The target is a DUF2695 domain-containing protein from Nocardioides.

Target sequence: MVEPSESECLLCFLRRAVAGDGCAHTWEHVLRFREARVPRAVGLEQRLLGVGARCDCTVLERGFWPARALWQRDLDTDELTEPTPWPGCAGVGATSARPCAHWVRRTRWDVPSGW

Starting nanobody, numbered sequentially along the chain: QVQLQESGGGLVQAGGSLRLSCAASGNISSIYRYGWYRQAPGKERELVASINKKGNTDYADSVKGRFTISRDNAKNTVYLQMNSLKPEDTAVYYCAATNSRFRFGGKYAARDYRYWGQGTQVTVSS

A model of the two together, with the target as the first chain:
């Protein structure tokens, strides 16, 4: 069972947890993070609904991009992807539920067309 | 200013085949990726197949081995060959296009596609 690290942000934790333990299409991993790191953040799921997420895996799929400085070009497809290996968490405060500097909020209007 | 026009949908018996076409017009030189999506009643729109400018393809697990996406650059048309059709393939099929080169987590989200066709109904009877 994957557990959040002391300074690890929610999104870096979810990336590890979904990769290791999968997604049951629930908030299981989000709730584990809240209980372990930010138990007072009772509105966390509500805020994640606001970014388009409906479960652990859709937080990443729908809500956020890797920061632009981390993008890598896949030489075979010429596509831009997240780094492999993932560089880990940039760190957040002990009571923070916010993304670390490795993530940016994605919105329809901020879809990177900047190619 | 990209227009996408689907054709080739219809009613087909289970086990049968259909070929969908998507004719693209307008400022299509900027398009990097075409995708076929489908939506059954009461369900979210899901990726079926995509093809990029270099010819790389991607497929949903549920259609691998049965469906083939291809493109004809001379005709500016994208095809979806659908073989061994099942009743669960029944849906409205949409052609979509984007100039985005992003693939995060090995997936392409529907919200990343800027241009959409009107859809064509595919119905597979048992």
């Amino acid at each position: 069972m994957v557990e959040p690290s002391e300074s690890e942000c929610l999104l870096c934790f979810l990336r590890r947890a979904v990769a290791g333990d999968g997604c049951a299409h629930t908030w299981e991993h989000v709730l584990r993070f809240r209980e372990a790191r930010v138990p007072r953040a009772v509105g966390l799921e509500q805020r994640l609904l606001g970014v388009g997420a409906r479960c652990d895996c859709t937080v990443l799929e729908r809500g956020f991009w890797p920061a632009r400085a981390l993008w890598q070009r896949d030489l075979d497809t010429d596509e831009l992807t997240e780094p492999t290996p993932w560089p880990g968490c940039a760190g957040v405060g002990a009571t923070s539920a916010r993304p670390c500097a490795h993530w940016v909020r994605r919105t329809r209007w901020d879809v990177p067309s900047g190619w | 200013q990209v227009q996408l026009q689907e054709s080739g949908g219809g009613l087909v018996q289970a086990g049968g085949s259909l070929r969908l076409s998507c004719a693209a017009s307008g400022n299509i030189s900027s398009i990097y990726r075409y995708g076929w999506y489908r939506q059954a009643p009461g369900k979210e729109r899901e990726l079926v197949a995509s093809i990029n400018k270099k010819g790389n393809t991607d497929y949903a697990d549920s259609v691998k081995g049965r469906f083939t996406i291809s493109r004809d650059n001379a005709k500016n048309t994208v095809y979806l060959q659908m073989n061994s059709l099942k009743p669960e393939d029944t849906a409205v099929y949409y052609c979509a296009a984007t100039n985005s080169r992003f693939r995060f987590g090995g997936k392409y989200a529907a919200r990343d596609y800027r241009y959409w066709g009107q859809g064509t109904q595919v119905t597979v009877s048992s």

All structures and binding outcomes here are predicted rather than measured.

The first round makes Arg111→Tyr in the binder's CDR3, and predicted affinity rises sharply. The arginine hydrogen-bonds to the backbone of target Arg62 but lies near the like charge of target Arg106. Tyrosine rests against both and against target Arg108, probably replacing repulsion with favorable aromatic packing. This variant becomes the template, the design on which further mutations are made.

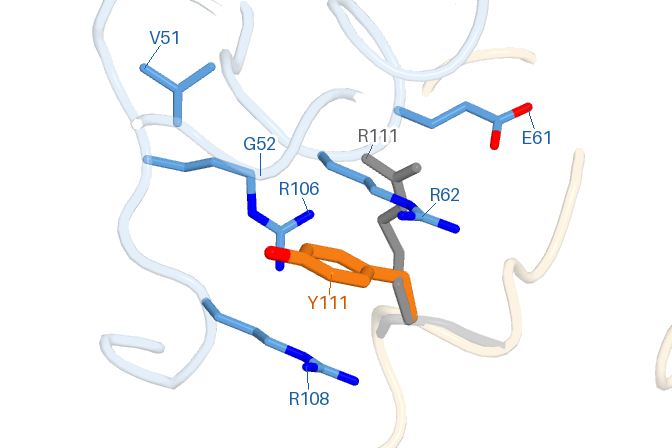
Arg111→Tyr, with the old side chain in gray overlaid on the new pose, the new one in orange, and target residues including Arg62, Arg106 and Arg108 in blue. Throughout, dashed lines are the polar contacts of just the one model drawn; a bond that most other predictions lack is treated as absent in the text.

With Tyr108→Arg, also in CDR3, predicted affinity falls steeply. Tyrosine lies against target Glu79 and hydrogen-bonds to it, whereas arginine finds no lasting partner despite its complementary charge.

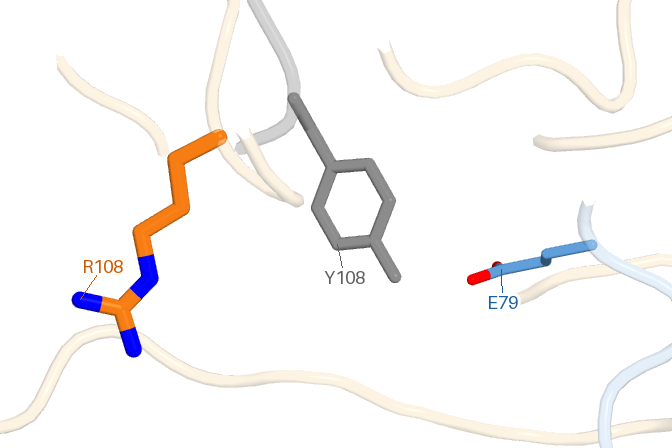
Tyr108→Arg beside target Glu79.

The next round combines Phe104→Gly, Gly105→Leu, Gly106→Lys and Asp112→Ser, and scores far below the template. No reliable pose emerges. In the template, binder Phe104 covers target Trp65, Pro66, Trp71 and Leu80, and binder Asp112 pairs with target Arg106. Losing either could matter, but the effects cannot be separated.

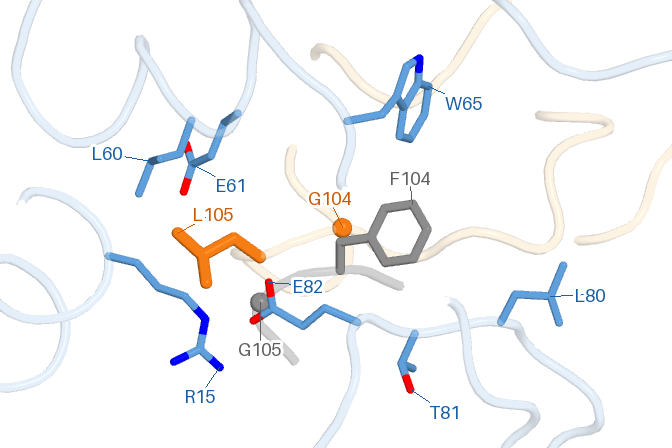
Phe104→Gly and Gly105→Leu with target Trp65, Leu80 and Glu82.

Together, Asn99→Tyr, Arg101→Ser, Gly105→Ala and Tyr111→Ala are predicted to be strongly deleterious. Ser101 keeps the backbone hydrogen bond to target Leu80 but loses the salt bridge to target Asp78, while Ala111 gives up the ring's packing against the target's arginines. These losses are plausible causes, since contacts at binder positions 99 and 105 are unchanged.

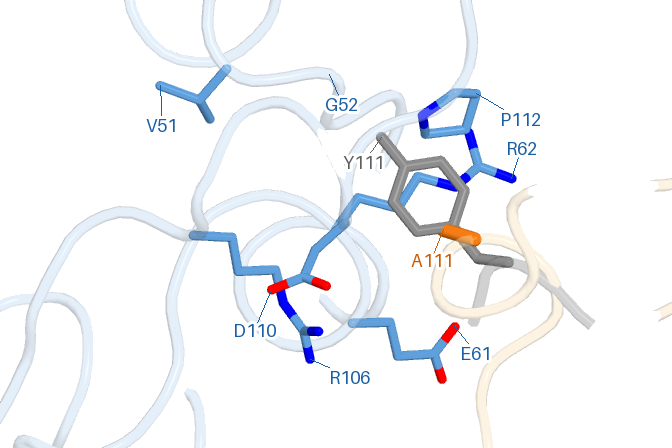
Tyr111→Ala near target Arg62, Arg106 and Asp110.

Phe102→Leu in CDR3 is predicted to be neutral, and the template is retained. Leucine no longer reaches target Val111 and Pro112 but still meets Trp65, Trp71 and Leu80, suggesting that an aliphatic side chain suffices for this hydrophobic patch.

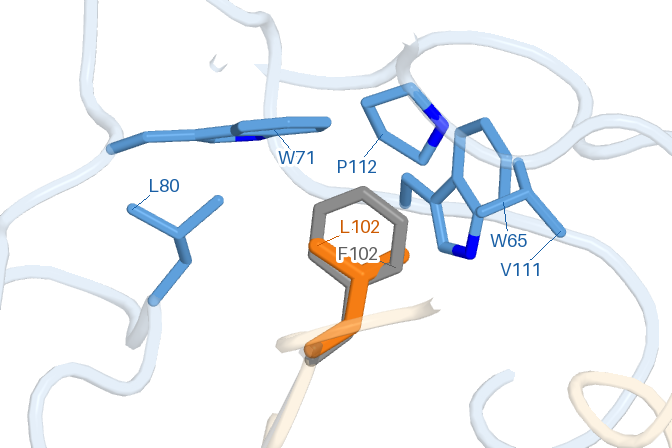
Phe102→Leu with target Trp65, Trp71, Leu80, Val111 and Pro112.

In CDR2, Asn56→Phe leaves predicted affinity about level. The ring adds target Asp76 to the existing contact with Thr77, while binder Lys107 loses its salt bridge to target Glu61. The changes may offset one another, and the mutation is not kept.

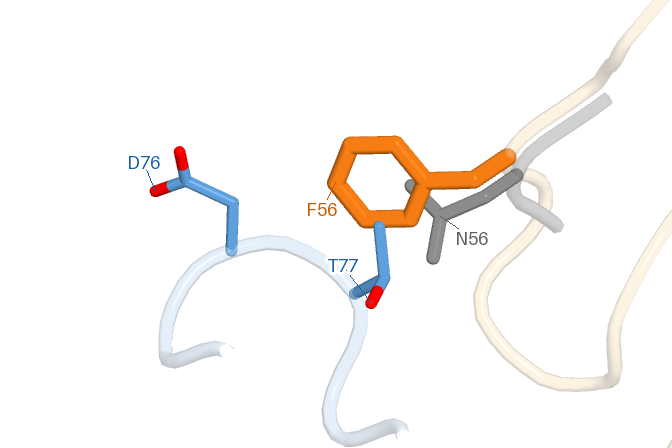
Asn56→Phe beside target Asp76 and Thr77.

When Arg33→Ile in CDR1 joins Ser100→Asn, Arg103→His and Tyr108→Asn in CDR3, predicted affinity decreases. Target Glu79 loses its salt bridges with binder Arg33 and Arg103 and its hydrogen bond with Tyr108. His103 does hydrogen-bond to the carboxylate, but a mostly uncharged histidine probably cannot replace that network.

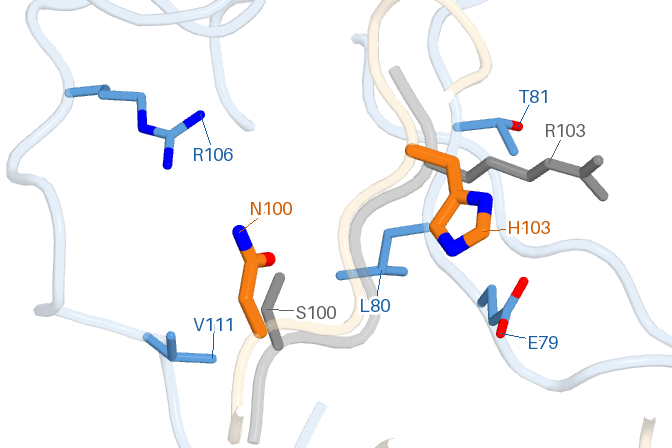
Arg103→His and Ser100→Asn with target Glu79, Leu80, Arg106 and Val111.

Tyr111→Ser scores below the template. Serine hydrogen-bonds to the backbone of target Glu61 but forfeits the packing against Arg62, Arg106 and Arg108. Because serine is also uncharged, tyrosine's advantage seems to involve its ring as well as the removal of a positive charge.

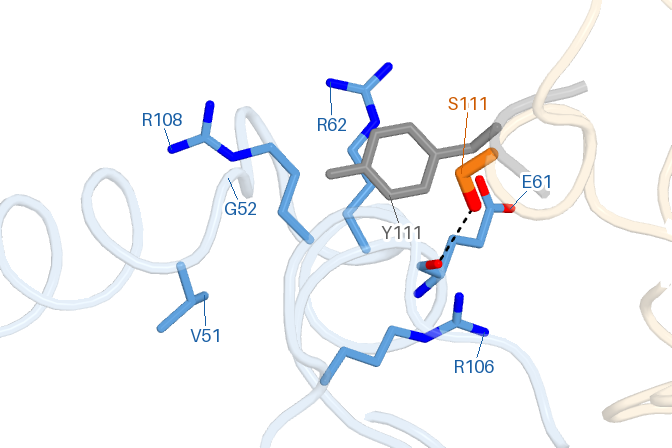
Tyr111→Ser among target Glu61, Arg62, Arg106 and Arg108.

Another round combines Asn99→Glu, Phe102→Ile, Gly105→Phe and Lys107→Tyr, and predicted affinity increases. Phe105 keeps glycine's backbone hydrogen bond to target Glu82 and adds packing against Arg15, Pro66, Glu82, Trp86 and Trp103. Tyr107 gives up a salt bridge to target Glu61 but lies against both it and Leu60. Ile102 holds the hydrophobic patch, and Glu99 has no stable target contact. Extra buried surface may explain the gain, though no single mutation can be credited. All four enter the template.

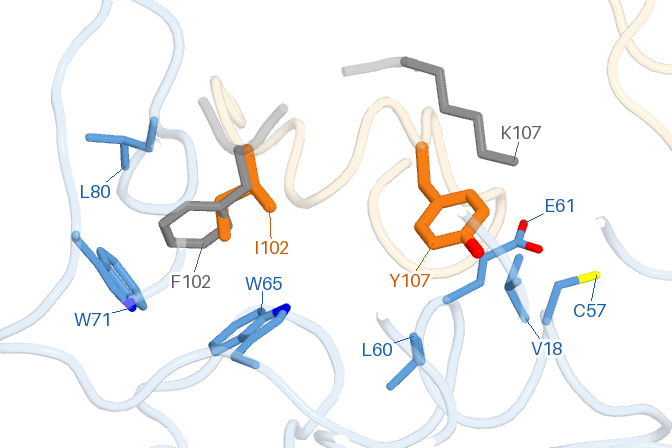
Phe102→Ile and Lys107→Tyr with target Leu60, Glu61, Trp65, Trp71 and Leu80.

The set Phe104→His, Phe105→Arg, Tyr107→Asn and Ala109→Asp is predicted to be harmful. The pose shifts as His104 leaves the hydrophobic patch for target Glu61, Arg105 only grazes the surface and Asn107 disengages. Asp109 pairs with target Arg62 but sits near the negative Glu61. Together, these polar groups appear to be poor substitutes for the hydrophobic rings.

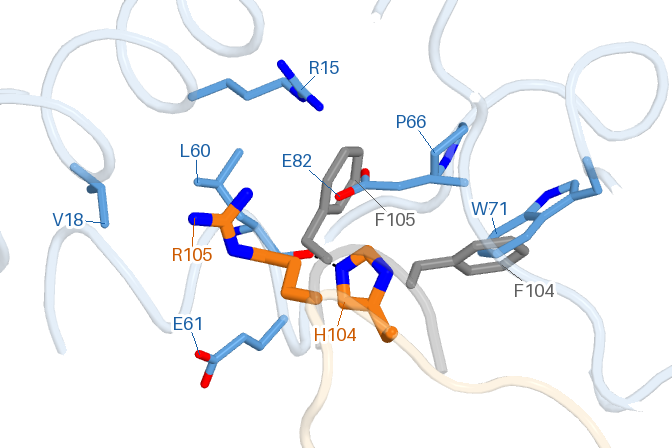
Phe104→His and Phe105→Arg with target Glu61, Pro66, Trp71 and Glu82.

Predicted affinity rises with Tyr32→Phe in CDR1. Removing the hydroxyl sacrifices hydrogen bonds to target Glu79 and the Thr77 backbone, but the ring now touches Asp78 as well as Glu79, and binder Lys54 also reaches Asp78. Those bonds may not have repaid the cost of taking the hydroxyl out of water. Phe32 joins the template.

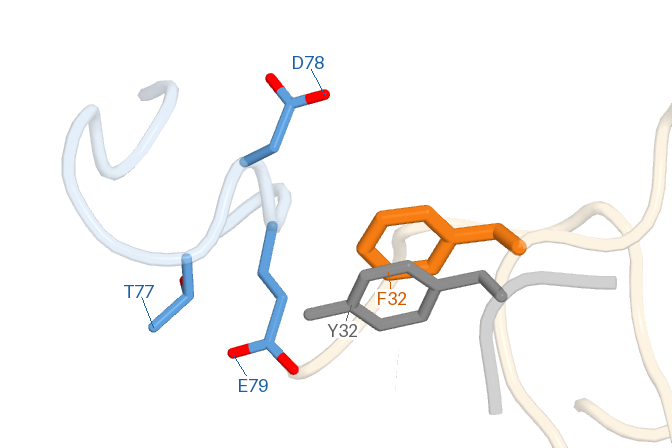
Tyr32→Phe beside target Thr77, Asp78 and Glu79.

Ile102→Tyr is predicted to be deleterious. Tyrosine keeps target Trp65 and Trp71 but exchanges Leu80 for Pro66, while binder Phe105 loses target Pro66 and Trp86. Phenylalanine was accommodated here earlier, so the difficulty may be the hydroxyl or competition with Phe105.

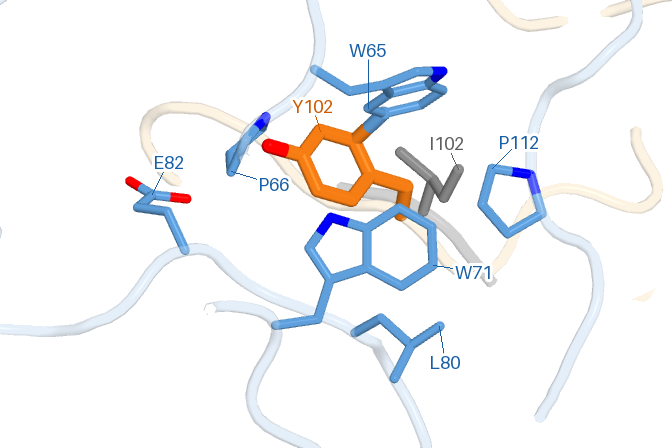
Ile102→Tyr among target Trp65, Pro66, Trp71 and Leu80.

With Phe32→Asn, Arg101→Asn, Arg103→Leu and Ala110→Arg, predicted affinity decreases greatly. The backbone hydrogen bonds to target Leu80 survive, but the salt bridges from binder positions 101 and 103 to target Asp78 and Glu79 disappear, along with Phe32's packing. New hydrogen bonds and a salt bridge from Arg110 to target Glu61 apparently cannot compensate.

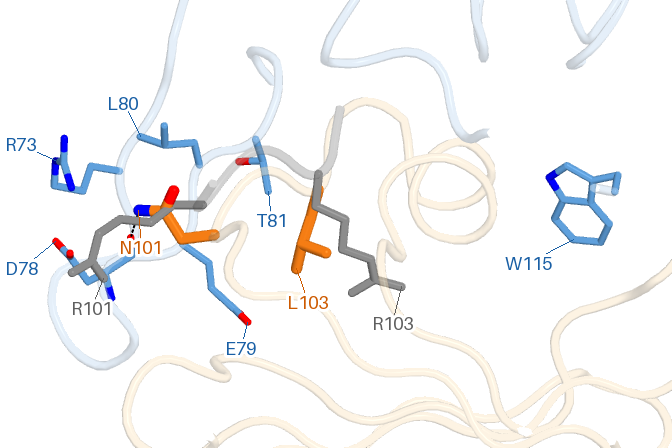
Arg101→Asn and Arg103→Leu along target Asp78, Glu79 and Leu80.

The CDR3 mutation Asp112→Trp scores below the template. Tryptophan contacts target Trp65, Arg106 and Val111 but removes the salt bridge to Arg106. Charge pairing seems more valuable here than added bulk.

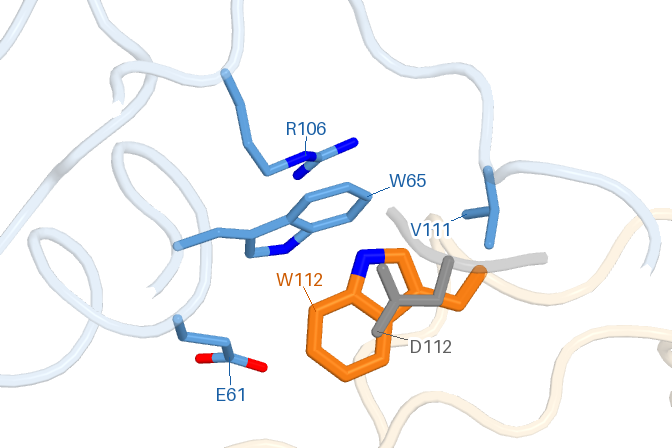
Asp112→Trp near target Trp65, Arg106 and Val111.

On its own, Phe105→Arg is predicted to be harmless, though it is not adopted. Arginine preserves the backbone hydrogen bond to target Glu82 and leans on Leu60, while binder Phe104 picks up target Leu60 and Trp103. The ring at 105 thus looks replaceable despite its broad contacts, and the earlier decline involving Arg105 probably depended on the accompanying mutations.

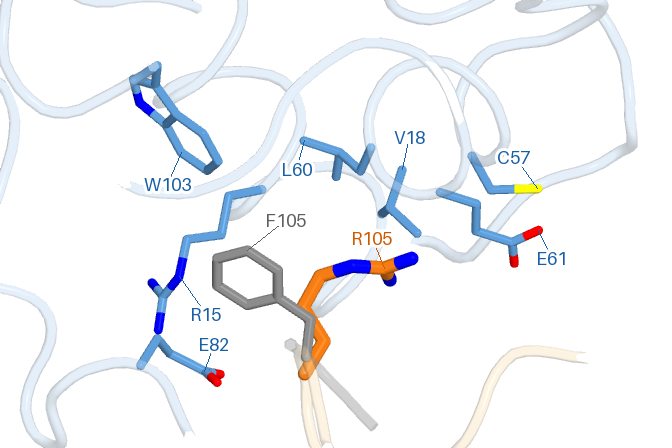
Phe105→Arg with target Arg15, Leu60, Glu82 and Trp103.

After Arg101→Phe, predicted affinity falls. Phenylalanine retains the backbone bond to target Leu80 and reaches Val111, Pro112 and Trp115, but cannot form the salt bridge to Asp78. That ion pair appears worthwhile even though it places the binder's arginine near target Arg73.

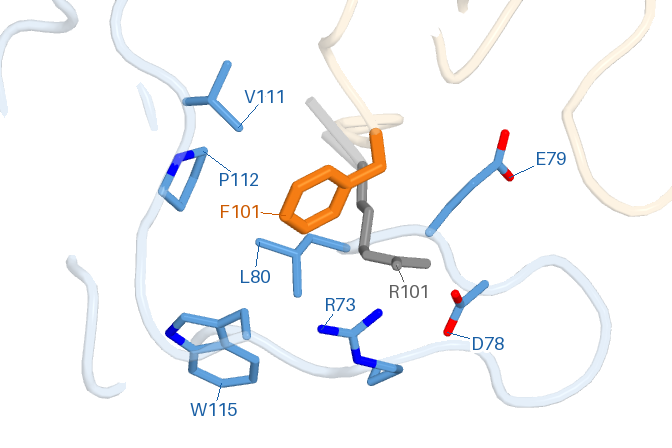
Arg101→Phe with target Arg73, Asp78, Leu80 and Trp115.

A round combining Ile102→Phe, Phe105→Gly, Tyr107→Gly and Tyr111→Arg scores far below the template. Phe102 still covers the hydrophobic patch, but the glycines surrender the packing of the rings they replace. Arg111 gains a salt bridge to target Glu61 while facing the positive Arg62 and Arg106. The first round suggests that restoring this arginine accounts for part of the loss.

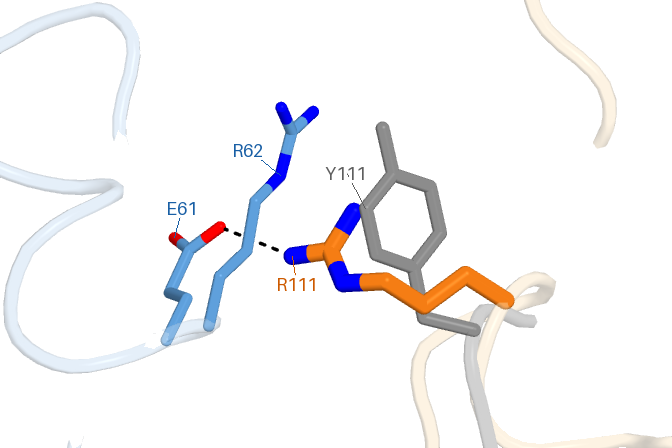
Tyr111→Arg near target Glu61 and Arg62, with the old binder overlaid on the new pose.

The best design is therefore the template carrying Tyr32→Phe, Asn99→Glu, Phe102→Ile, Gly105→Phe, Lys107→Tyr and Arg111→Tyr. Its interface is confidently modelled, and its predicted affinity is far above that of the starting nanobody.

Final sequence: QVQLQESGGGLVQAGGSLRLSCAASGNISSIFRYGWYRQAPGKERELVASINKKGNTDYADSVKGRFTISRDNAKNTVYLQMNSLKPEDTAVYYCAATESRIRFFGYYAAYDYRYWGQGTQVTVSS

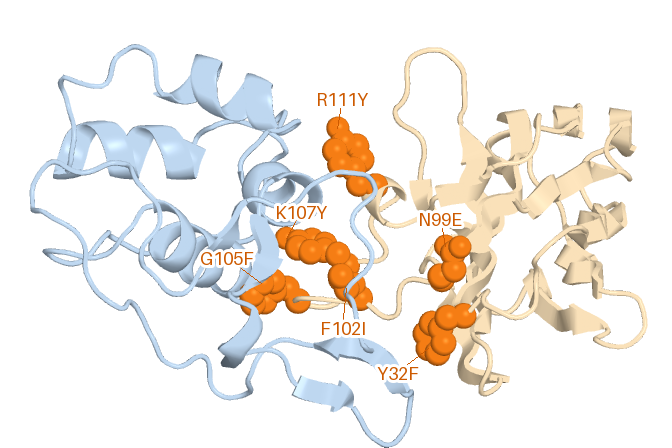
The final complex, with the target in pale blue, the binder in pale orange and side chains that differ from the start as orange spheres.

The predictions favor a binder whose CDR3 pairs with the backbone of target Leu80 and complements the acidic strand residues beside it. Binder Arg101 serves target Asp78, while binder Arg33 and Arg103, tested only in combinations, serve Glu79. Nearby, the binder does better with phenylalanine than tyrosine at 32, and with tyrosine than arginine at 108.

The target's Trp65, Trp71 and Leu80 patch favors nonpolar partners: binder Phe104, also changed only in combinations, and isoleucine, leucine or phenylalanine at 102. The basic region around target Arg62, Arg106 and Arg108 favors binder Tyr111, the largest isolated predicted gain, together with the negative Asp112. Binder positions 56 and 105 are more permissive. The changes to avoid are a positive or small side chain at 111, tyrosine at 102, removal of several CDR3 rings at once, and trading the salt bridges at 101 or 112 for aromatic bulk.